# Reading a nanobody interface one change at a time

The target is phosphoribosylglycinamide formyltransferase from the Terrabacteria group, possibly just one domain of it.

Target sequence: MDVKYELKSLIAKKASSLKKVCEILGHRKNEQVSPNNITNKLRRKTIKFEEVQDILDVLDYHIEFVENKR

Starting nanobody, numbered sequentially along the chain: QVQLVESGGSLVQPGGSLRLSCAASGRTSILNRMGWFRQAPGKEREFVAAINLDLGTTNYADSAKGRFTLSRDNTKNTVYLQMNSLKPDDTAVYYCAAALRAGRYGSAEDYDYWGQGTQVTVSS

Folding the sequences together gives this model.
């Protein structure tokens, strides 16, 4: 699973953009959220799990942990 | 911390309409979703409708589609449930709920805050 590819796919499915997602996040956090910083973290594979969760919340997705079948 | 206060529950005749309101207060900027659930006596709490506060996307239970409309006031952290063509089966306590994170919109366990409920009675 590649986080960069998956997030780009989900943004496209919602007919949105990383810029728009970051605007929503900035408003929710009352701070600036830079699309370029997020893009750099995705390219460098340094994005935090919690940052991915915040993006997914805006896109109406969530992460589930599924136990392996026995 | 978030508080939810429902209003608008009433007694109505079959075929009538009601508009429920839910006002959110406190740290409302952290909310991802608001929605409505209902519980009739002797039944489990069931999903009615929900709205994603970031995208504005709405989802409805099958029993609500075509009759109920969920909307929000962009200026006041308030959601409304417009209920038309009411049936006796719609009789229940209606609860407003809010979630901090995206999750399963129809699953009560994925909601973090709950109102006290407002009674809707549709008399036959």
């Amino acid at each position: 699973m590649d986080v960069k590819y998956e997030l780009k796919s989900l943004i496209a499915k919602k007919a949105s953009s990383l810029k728009k997602v970051c605007e929503i996040l900035g408003h929710r956090k009352n701070e600036q959220v830079s699309p370029n910083n997020i893009t750099n973290k995705l390219r460098r594979k340094t994005i935090k799990f919690e940052e991915v969760q915040d993006i997914l919340d805006v896109l109406d997705y969530h992460i589930e942990f599924v136990e392996n079948k026995r | 911390q978030v508080q939810l206060v429902e209003s608008g529950g009433s007694l109505v005749q079959p075929g009538g309409s009601l508009r429920l309101s839910c006002a959110a207060s406190g740290r409302t900027s952290i909310l991802n979703r608001m929605g409505w659930f209902r519980q009739a006596p002797g039944k489990e709490r069931e999903f009615v409708a929900a709205i994603n506060l970031d995208l504005g996307t709405t989802n409805y239970a099958d029993s609500a589609k075509g009759r109920f409309t969920l909307s929000r006031d962009n200026t006041k952290n308030t959601v409304y449930l417009q209920m038309n063509s009411l049936k006796p089966d719609d009789t229940a306590v209606y609860y407003c709920a809010a979630a901090l994170r995206a999750g399963r919109y129809g699953s009560a366990e994925d909601y973090d805050y709950w109102g006290q409920g407002t009674q809707v009675t549709v008399s036959s």

Every structure and every outcome described here was computed by a prediction model; nothing was measured at the bench.

**Variant 1.** We began in CDR1, the first binding loop, with asparagine 32 to arginine. It was inferior by the score, so the start remained the current lead. Asn32 had used its side chain to hydrogen-bond the backbone of the target's Asp57. Arg32 had no reliably predicted position, so its contacts can't tell us much. Perhaps the longer, charged side chain was harder to fit there.

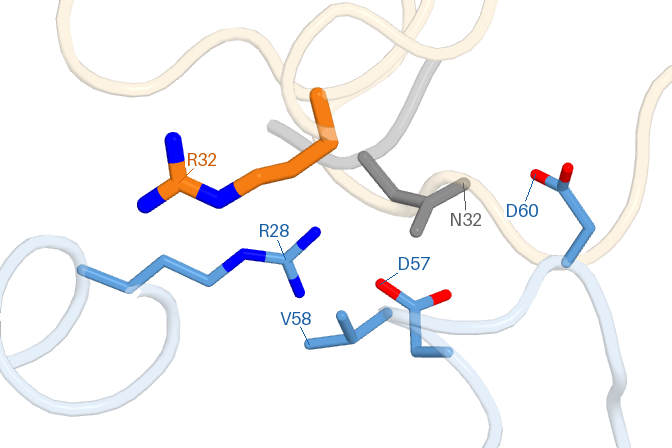
Asparagine 32 to arginine, with the target's Arg28, Asp57, Val58 and Asp60. These views use one predicted model apiece and draw its polar contacts as dashes; the description keeps to bonds found in a majority of the models.

**Variant 2.** Next came two changes together: serine 29 to leucine in CDR1 and leucine 55 to phenylalanine in CDR2. The predicted effect was neutral, and neither change was kept. Ser29 had only grazed the target's Arg28, while Leu29 rested against His27. Leu55 had packed on the target's Leu59; Phe55 reached Ser16 and Val58 as well. Against those gains, the binder's Ile30 lost its backbone hydrogen bond to Arg28, which may have offset them.

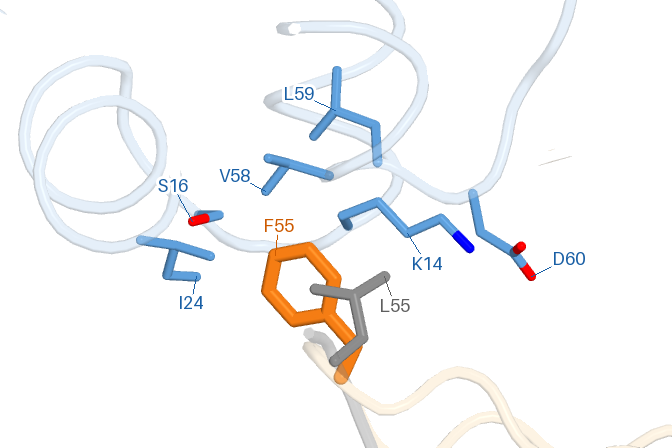
Leucine 55 to phenylalanine, with the target's Lys14, Ser16, Ile24, Val58, Leu59 and Asp60.

**Variant 3.** The same leucine 55 to phenylalanine was then paired with asparagine 32 to valine. Again the score hardly moved, and the start stayed in the lead. Val32 gave up the hydrogen bond to Asp57's backbone but packed against that residue instead. Phe55 covered Ser16, Ile24, Val58 and Leu59 on the target. Ile30's bond to Arg28 disappeared here too, so broader packing once more came with a loss.

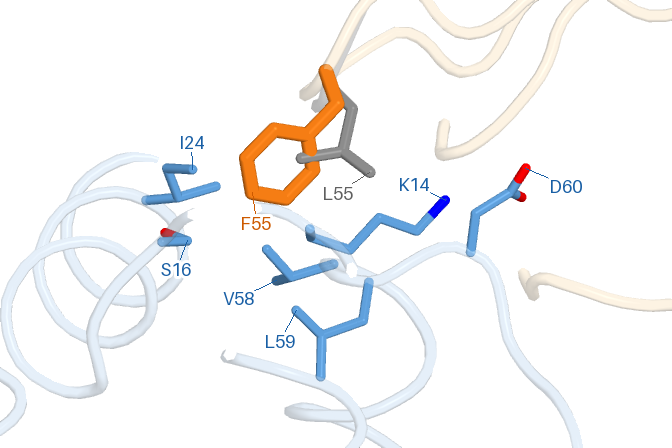
Leucine 55 to phenylalanine, with the target's Lys14, Ser16, Ile24, Val58, Leu59 and Asp60.

**Variant 4.** Here serine 29 became tryptophan and asparagine 52, in CDR2, became tyrosine. Together they were predicted to be damaging, and the current lead did not change. Asn52 had hydrogen-bonded and packed against the target's Asp60. Neither new aromatic side chain was placed with confidence, so we can't trace the loss to a contact. Both are much bulkier than what they replaced, which may have made them hard to accommodate.

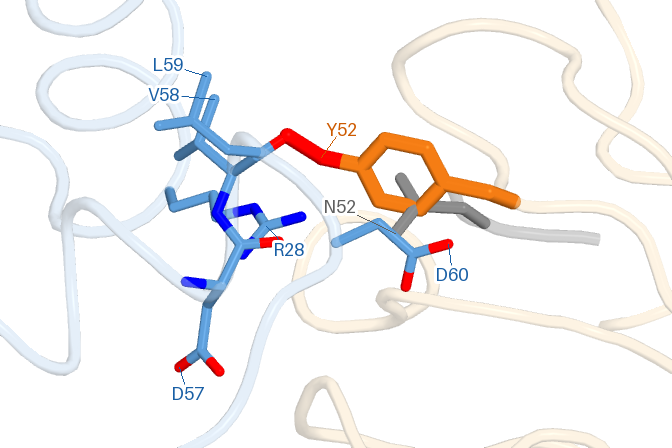
Asparagine 52 to tyrosine, with the target's Arg28, Asp57, Val58, Leu59 and Asp60.

**Variant 5.** Two CDR2 changes came next: aspartate 54 to glycine and threonine 57 to tyrosine. The pair was far superior by the score and became the current lead. The binder's Asp54 had formed a salt bridge with the target's Arg28 and packed on Ile24 and Val58; Gly54 made only slight contact. Thr57 had no steady contact, whereas Tyr57 packed on Lys14, Leu59 and Asp60 and hydrogen-bonded Lys14's backbone. Tyrosine's large ring and polar hydroxyl plausibly suit that mixed patch, but the two changes were never separated.

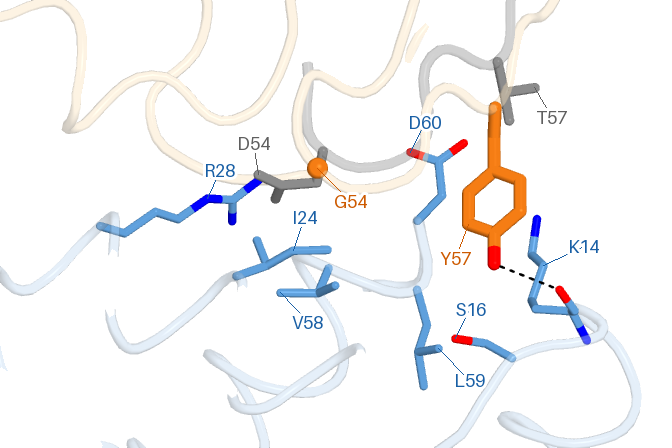
Threonine 57 to tyrosine and aspartate 54 to glycine, with the target's Lys14, Ser16, Ile24, Arg28, Val58, Leu59 and Asp60.

**Variant 6.** Onto that lead went tyrosine 57 to serine and, in CDR3, glycine 103 to isoleucine. The predicted effect was negative, and both were dropped. Ser57 kept only a light touch on Asp60, losing everything Tyr57 had held. Gly103's backbone hydrogen bond to the target's His62 also went, as did a bond from the binder's Asn59 to Asp60. Leu55 picked up packing on Lys14 and Leu59, evidently not enough to compensate. Serine is probably too small to fill tyrosine's place, though isoleucine may share the blame.

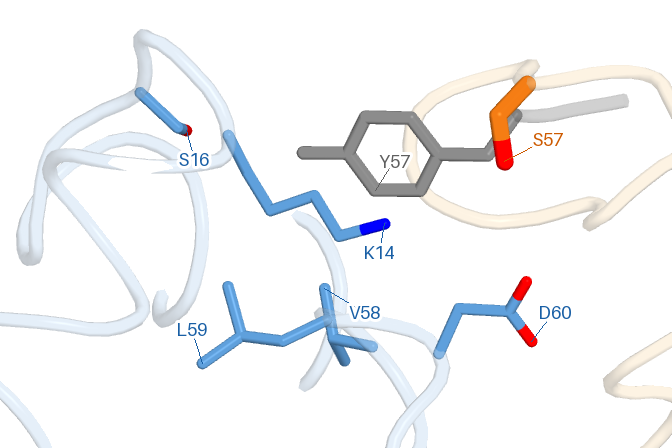
Tyrosine 57 to serine, with the target's Lys14, Ser16, Val58, Leu59 and Asp60.

**Variant 7.** Asparagine 32 to histidine was tried with glycine 103 to phenylalanine. This was far inferior by the score, leaving the lead as it was. In the lead, Asn32 packed on Arg28 and Asp57; His32 kept only Asp57. Phe103 packed on His62 but lost the backbone hydrogen bond glycine had made there. Tyr57 also let go of Leu59 and Asp60, and Asn59 lost its bond to Asp60. A bulky residue at 103 may have disturbed the neighboring contacts, but we can't apportion the damage.

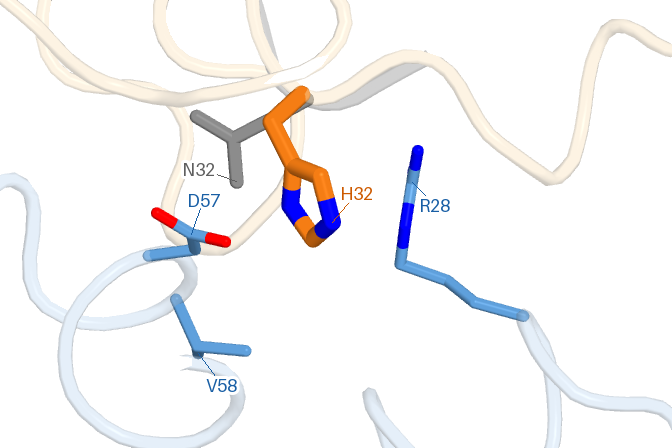
Asparagine 32 to histidine, with the target's Arg28, Asp57 and Val58.

**Variant 8.** Leucine 55 to phenylalanine returned, this time with aspartate 110 to tyrosine in CDR3. The combination was predicted to be advantageous, and both changes joined the current lead. Leu55 had packed on Ile24 and Val58; Phe55 added Ser16, Lys20 and Val21. Asp110 had no steady contact, and Tyr110 just brushed His62 and Glu64. Meanwhile the binder's Arg104 gained a salt bridge with Glu64, while Ala102 lost its packing on Asp60. Phenylalanine's broad, greasy ring likely suits the patch around Ile24, although the credit remains shared.

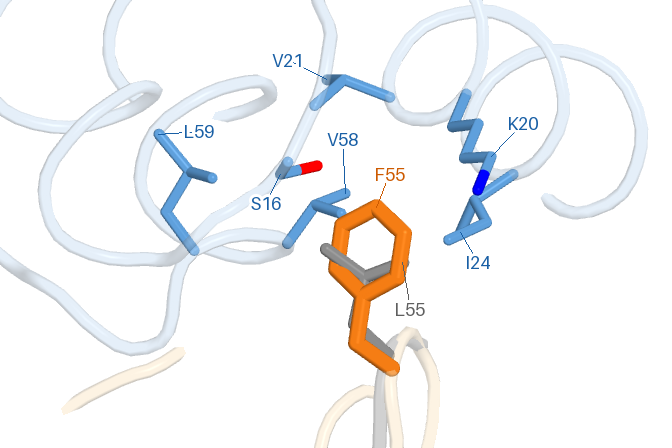
Leucine 55 to phenylalanine, with the target's Ser16, Lys20, Val21, Ile24, Val58 and Leu59.

**Variant 9.** Asparagine 52 to aspartate was a single change, and it was predicted to be severely damaging. The lead stood. Asn52's side chain had hydrogen-bonded both Asp60 and the backbone of Asp57, with packing on Asp60. Asp52 merely skimmed Val58 and Asp60. Asn32 also lost its packing on Arg28 and Asp57. The likely reason is charge: aspartate brings a negative group toward a target surface that already carries Asp57 and Asp60.

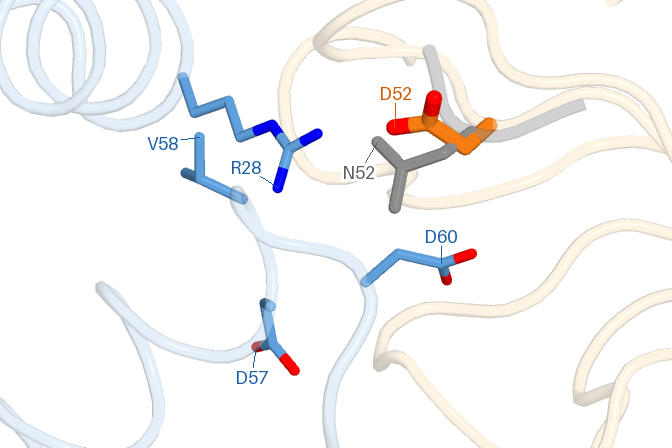
Asparagine 52 to aspartate, with the target's Arg28, Asp57, Val58 and Asp60.

**Variant 10.** In CDR3, arginine 101 became glutamine and tyrosine 110 became arginine. The pair scored far below the lead and was set aside. Arg101 had formed salt bridges with the target's Asp54 and Asp57 and packed on Gln53 and Asp57. Gln101 only grazed Asp57, and Arg110 found no steady contact. A neutral glutamine cannot replace a positive charge facing two acids, which probably accounts for part of the drop; the role of Arg110 is unresolved.

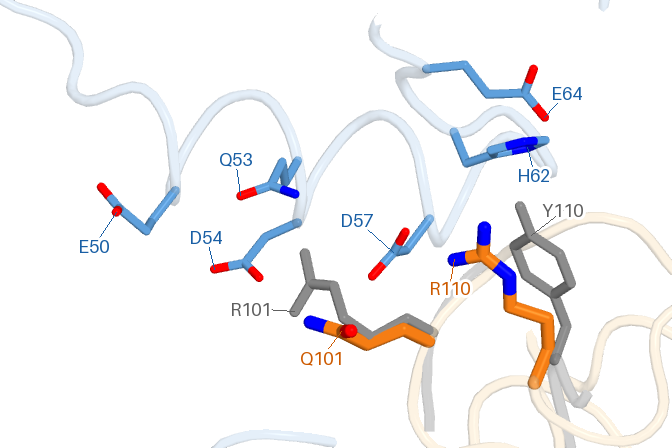
Arginine 101 to glutamine and tyrosine 110 to arginine, with the target's Glu50, Gln53, Asp54, Asp57, His62 and Glu64.

**Variant 11.** Tyrosine 57 to glutamine, tested alone, was inferior by the score, so tyrosine stayed. Gln57 did form a hydrogen bond, to the backbone of Leu59, and packed on Asp60. What vanished was the bond to Lys14's backbone and the packing on Lys14 and Leu59, along with Asn59's bond to Asp60. One hydrogen bond had replaced another, so the missing aromatic surface may be what mattered.

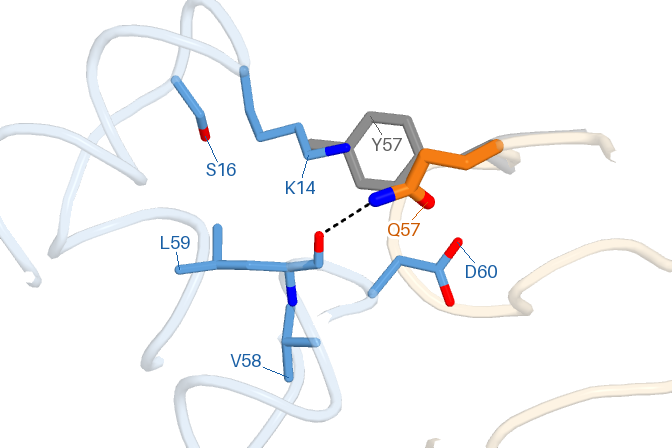
Tyrosine 57 to glutamine, with the target's Lys14, Ser16, Val58, Leu59 and Asp60.

**Variant 12.** Asparagine 52 to aspartate came back, now alongside tyrosine 57 to asparagine. The predicted effect was strongly negative, and the lead was unchanged. Asp52 sat close to the target's Asp60, like charge against like, without the hydrogen bonds Asn52 had made. Asn57 had only faint contact with Lys14. Phe55 lost its packing on Lys20 and Val21, and Asn59 its bond to Asp60. Charge repulsion again offers a sensible partial explanation.

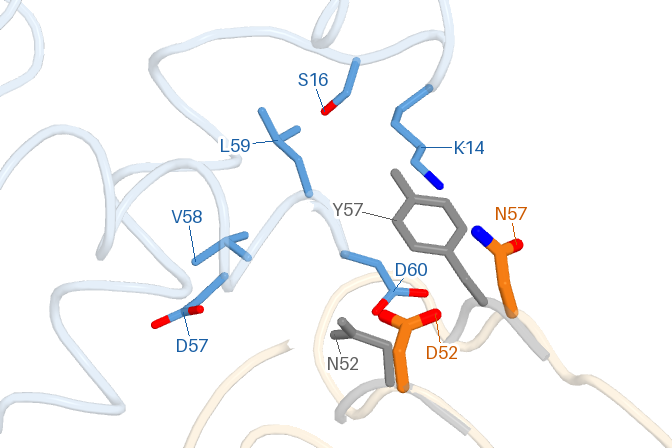
Tyrosine 57 to asparagine and asparagine 52 to aspartate, with the target's Lys14, Ser16, Asp57, Val58, Leu59 and Asp60.

**Variant 13.** Phenylalanine 55 to histidine was joined by arginine 101 to methionine. By the score this was far inferior, and neither was adopted. The lead's Phe55 packed across Ser16, Lys20, Val21, Ile24 and Val58, while Arg101 paired with Asp54 and Asp57. The model placed neither replacement confidently, so no new contacts can be read. Still, methionine carries no charge to offer those acids, a probable contributor.

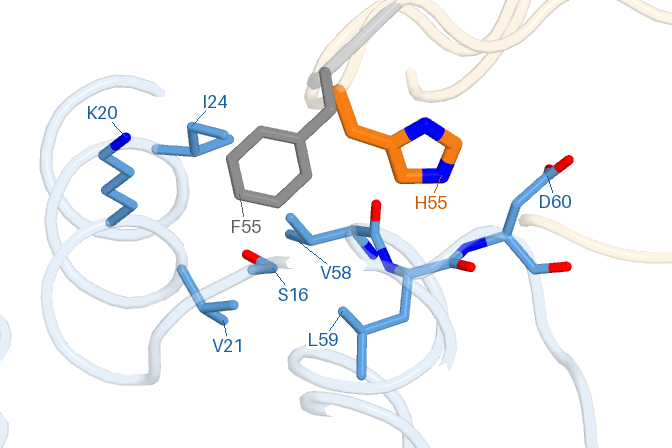
Phenylalanine 55 to histidine, laid onto the earlier design's pose, with the target's Ser16, Lys20, Val21, Ile24, Val58, Leu59 and Asp60.

**Variant 14.** Glycine 54 to leucine, on its own, was predicted to be highly damaging, and glycine was retained. Yet Leu54 gained packing on Arg28, Asp57 and Val58, where Gly54 had barely met Ile24. Ile30 and Leu31 gained backbone hydrogen bonds to Arg28. On the other side, Asn32 moved its hydrogen bond from Arg28 to Asp57's backbone and lost packing on Arg28, and Phe55 lost Val21. These contacts don't clearly explain so large a drop.

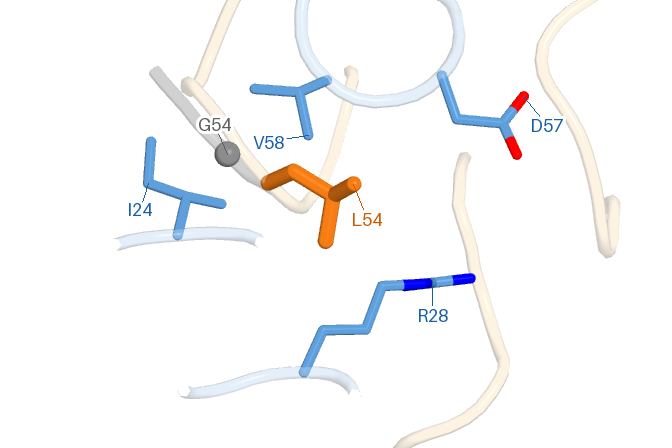
Glycine 54 to leucine, with the target's Ile24, Arg28, Asp57 and Val58.

**Variant 15.** Asparagine 32 to valine, this time alone, was superior by the score and became part of the current lead. Val32 kept the packing on Arg28 and Asp57 but gave up Asn32's hydrogen bond to Arg28. Ala102 regained packing on Asp60, while Tyr57 lost its bond to Lys14's backbone. Valine has no polar group to strip of water, which may outweigh the lost bond.

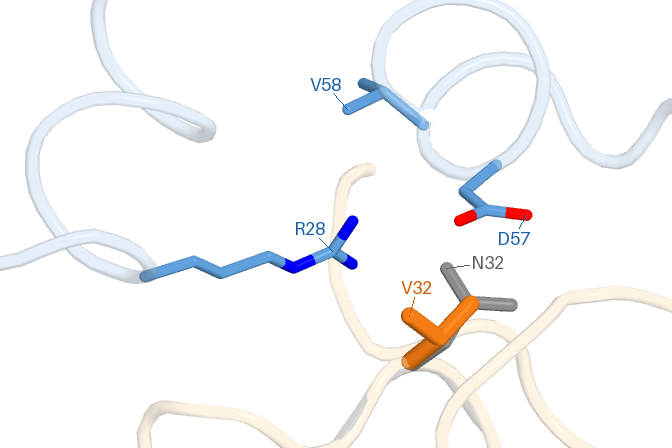
Asparagine 32 to valine, with the target's Arg28, Asp57 and Val58.

**Variant 16.** Tyrosine 57 to tryptophan was inferior by the score, and the lead held. Trp57 packed on the same three target residues as Tyr57: Lys14, Leu59 and Asp60. The recorded difference was Asn59's lost hydrogen bond to Asp60. Tryptophan's larger ring system may have crowded that neighbor.

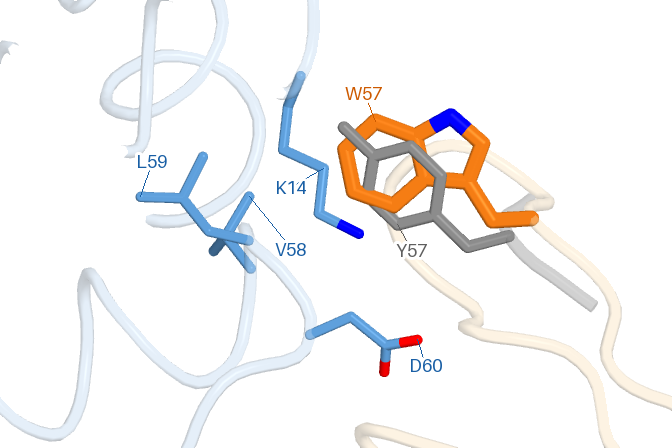
Tyrosine 57 to tryptophan, with the target's Lys14, Val58, Leu59 and Asp60.

The overall best was therefore the lead from variant 15, far superior to the start by the score. It carries valine 32, glycine 54, phenylalanine 55, tyrosine 57 and tyrosine 110.

Best design: QVQLVESGGSLVQPGGSLRLSCAASGRTSILVRMGWFRQAPGKEREFVAAINLGFGYTNYADSAKGRFTLSRDNTKNTVYLQMNSLKPDDTAVYYCAAALRAGRYGSAEYYDYWGQGTQVTVSS

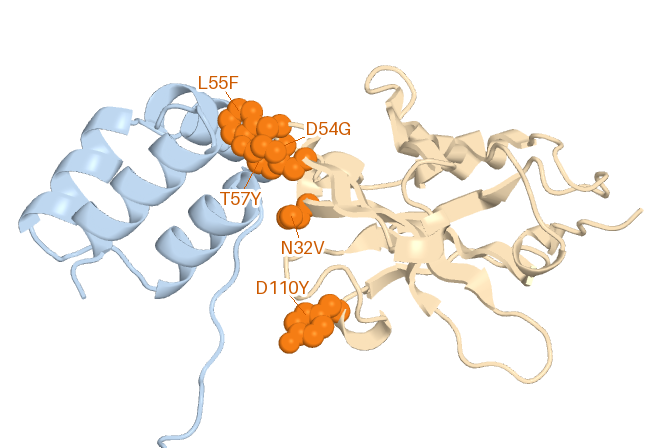
The whole final complex, with the target pale blue, the binder pale orange, and the side chains that differ from the start as orange spheres.

So what does this target want from a binder? The predictions favor matching its acidic surface with positive charge and its greasier patch with an aromatic ring. Arg101 faces the target's Asp54 and Asp57, and both neutral replacements scored far worse, though each had a companion change. Arg33 and Arg104 pair with Asp60 and Glu64, but neither was tested.

In CDR2, position 52 favors asparagine, a neutral hydrogen-bonder; aspartate there is best avoided. Position 55 favors phenylalanine, with the caution that its benefit appeared only in company and not in every background. Position 57 favors tyrosine: glutamine and tryptophan each fell short alone, and serine and asparagine did so in pairs. All four replacements also cost Asn59 its bond to Asp60. Glycine suits position 54 better than leucine, for reasons the contacts leave open.

Position 32 favors a small, greasy valine in the later background. At 103, glycine's backbone bond to His62 looks worth keeping, since both bulkier residues came with losses, though never alone. Tyrosine 110 arrived in a favorable pair, so its own value remains uncertain.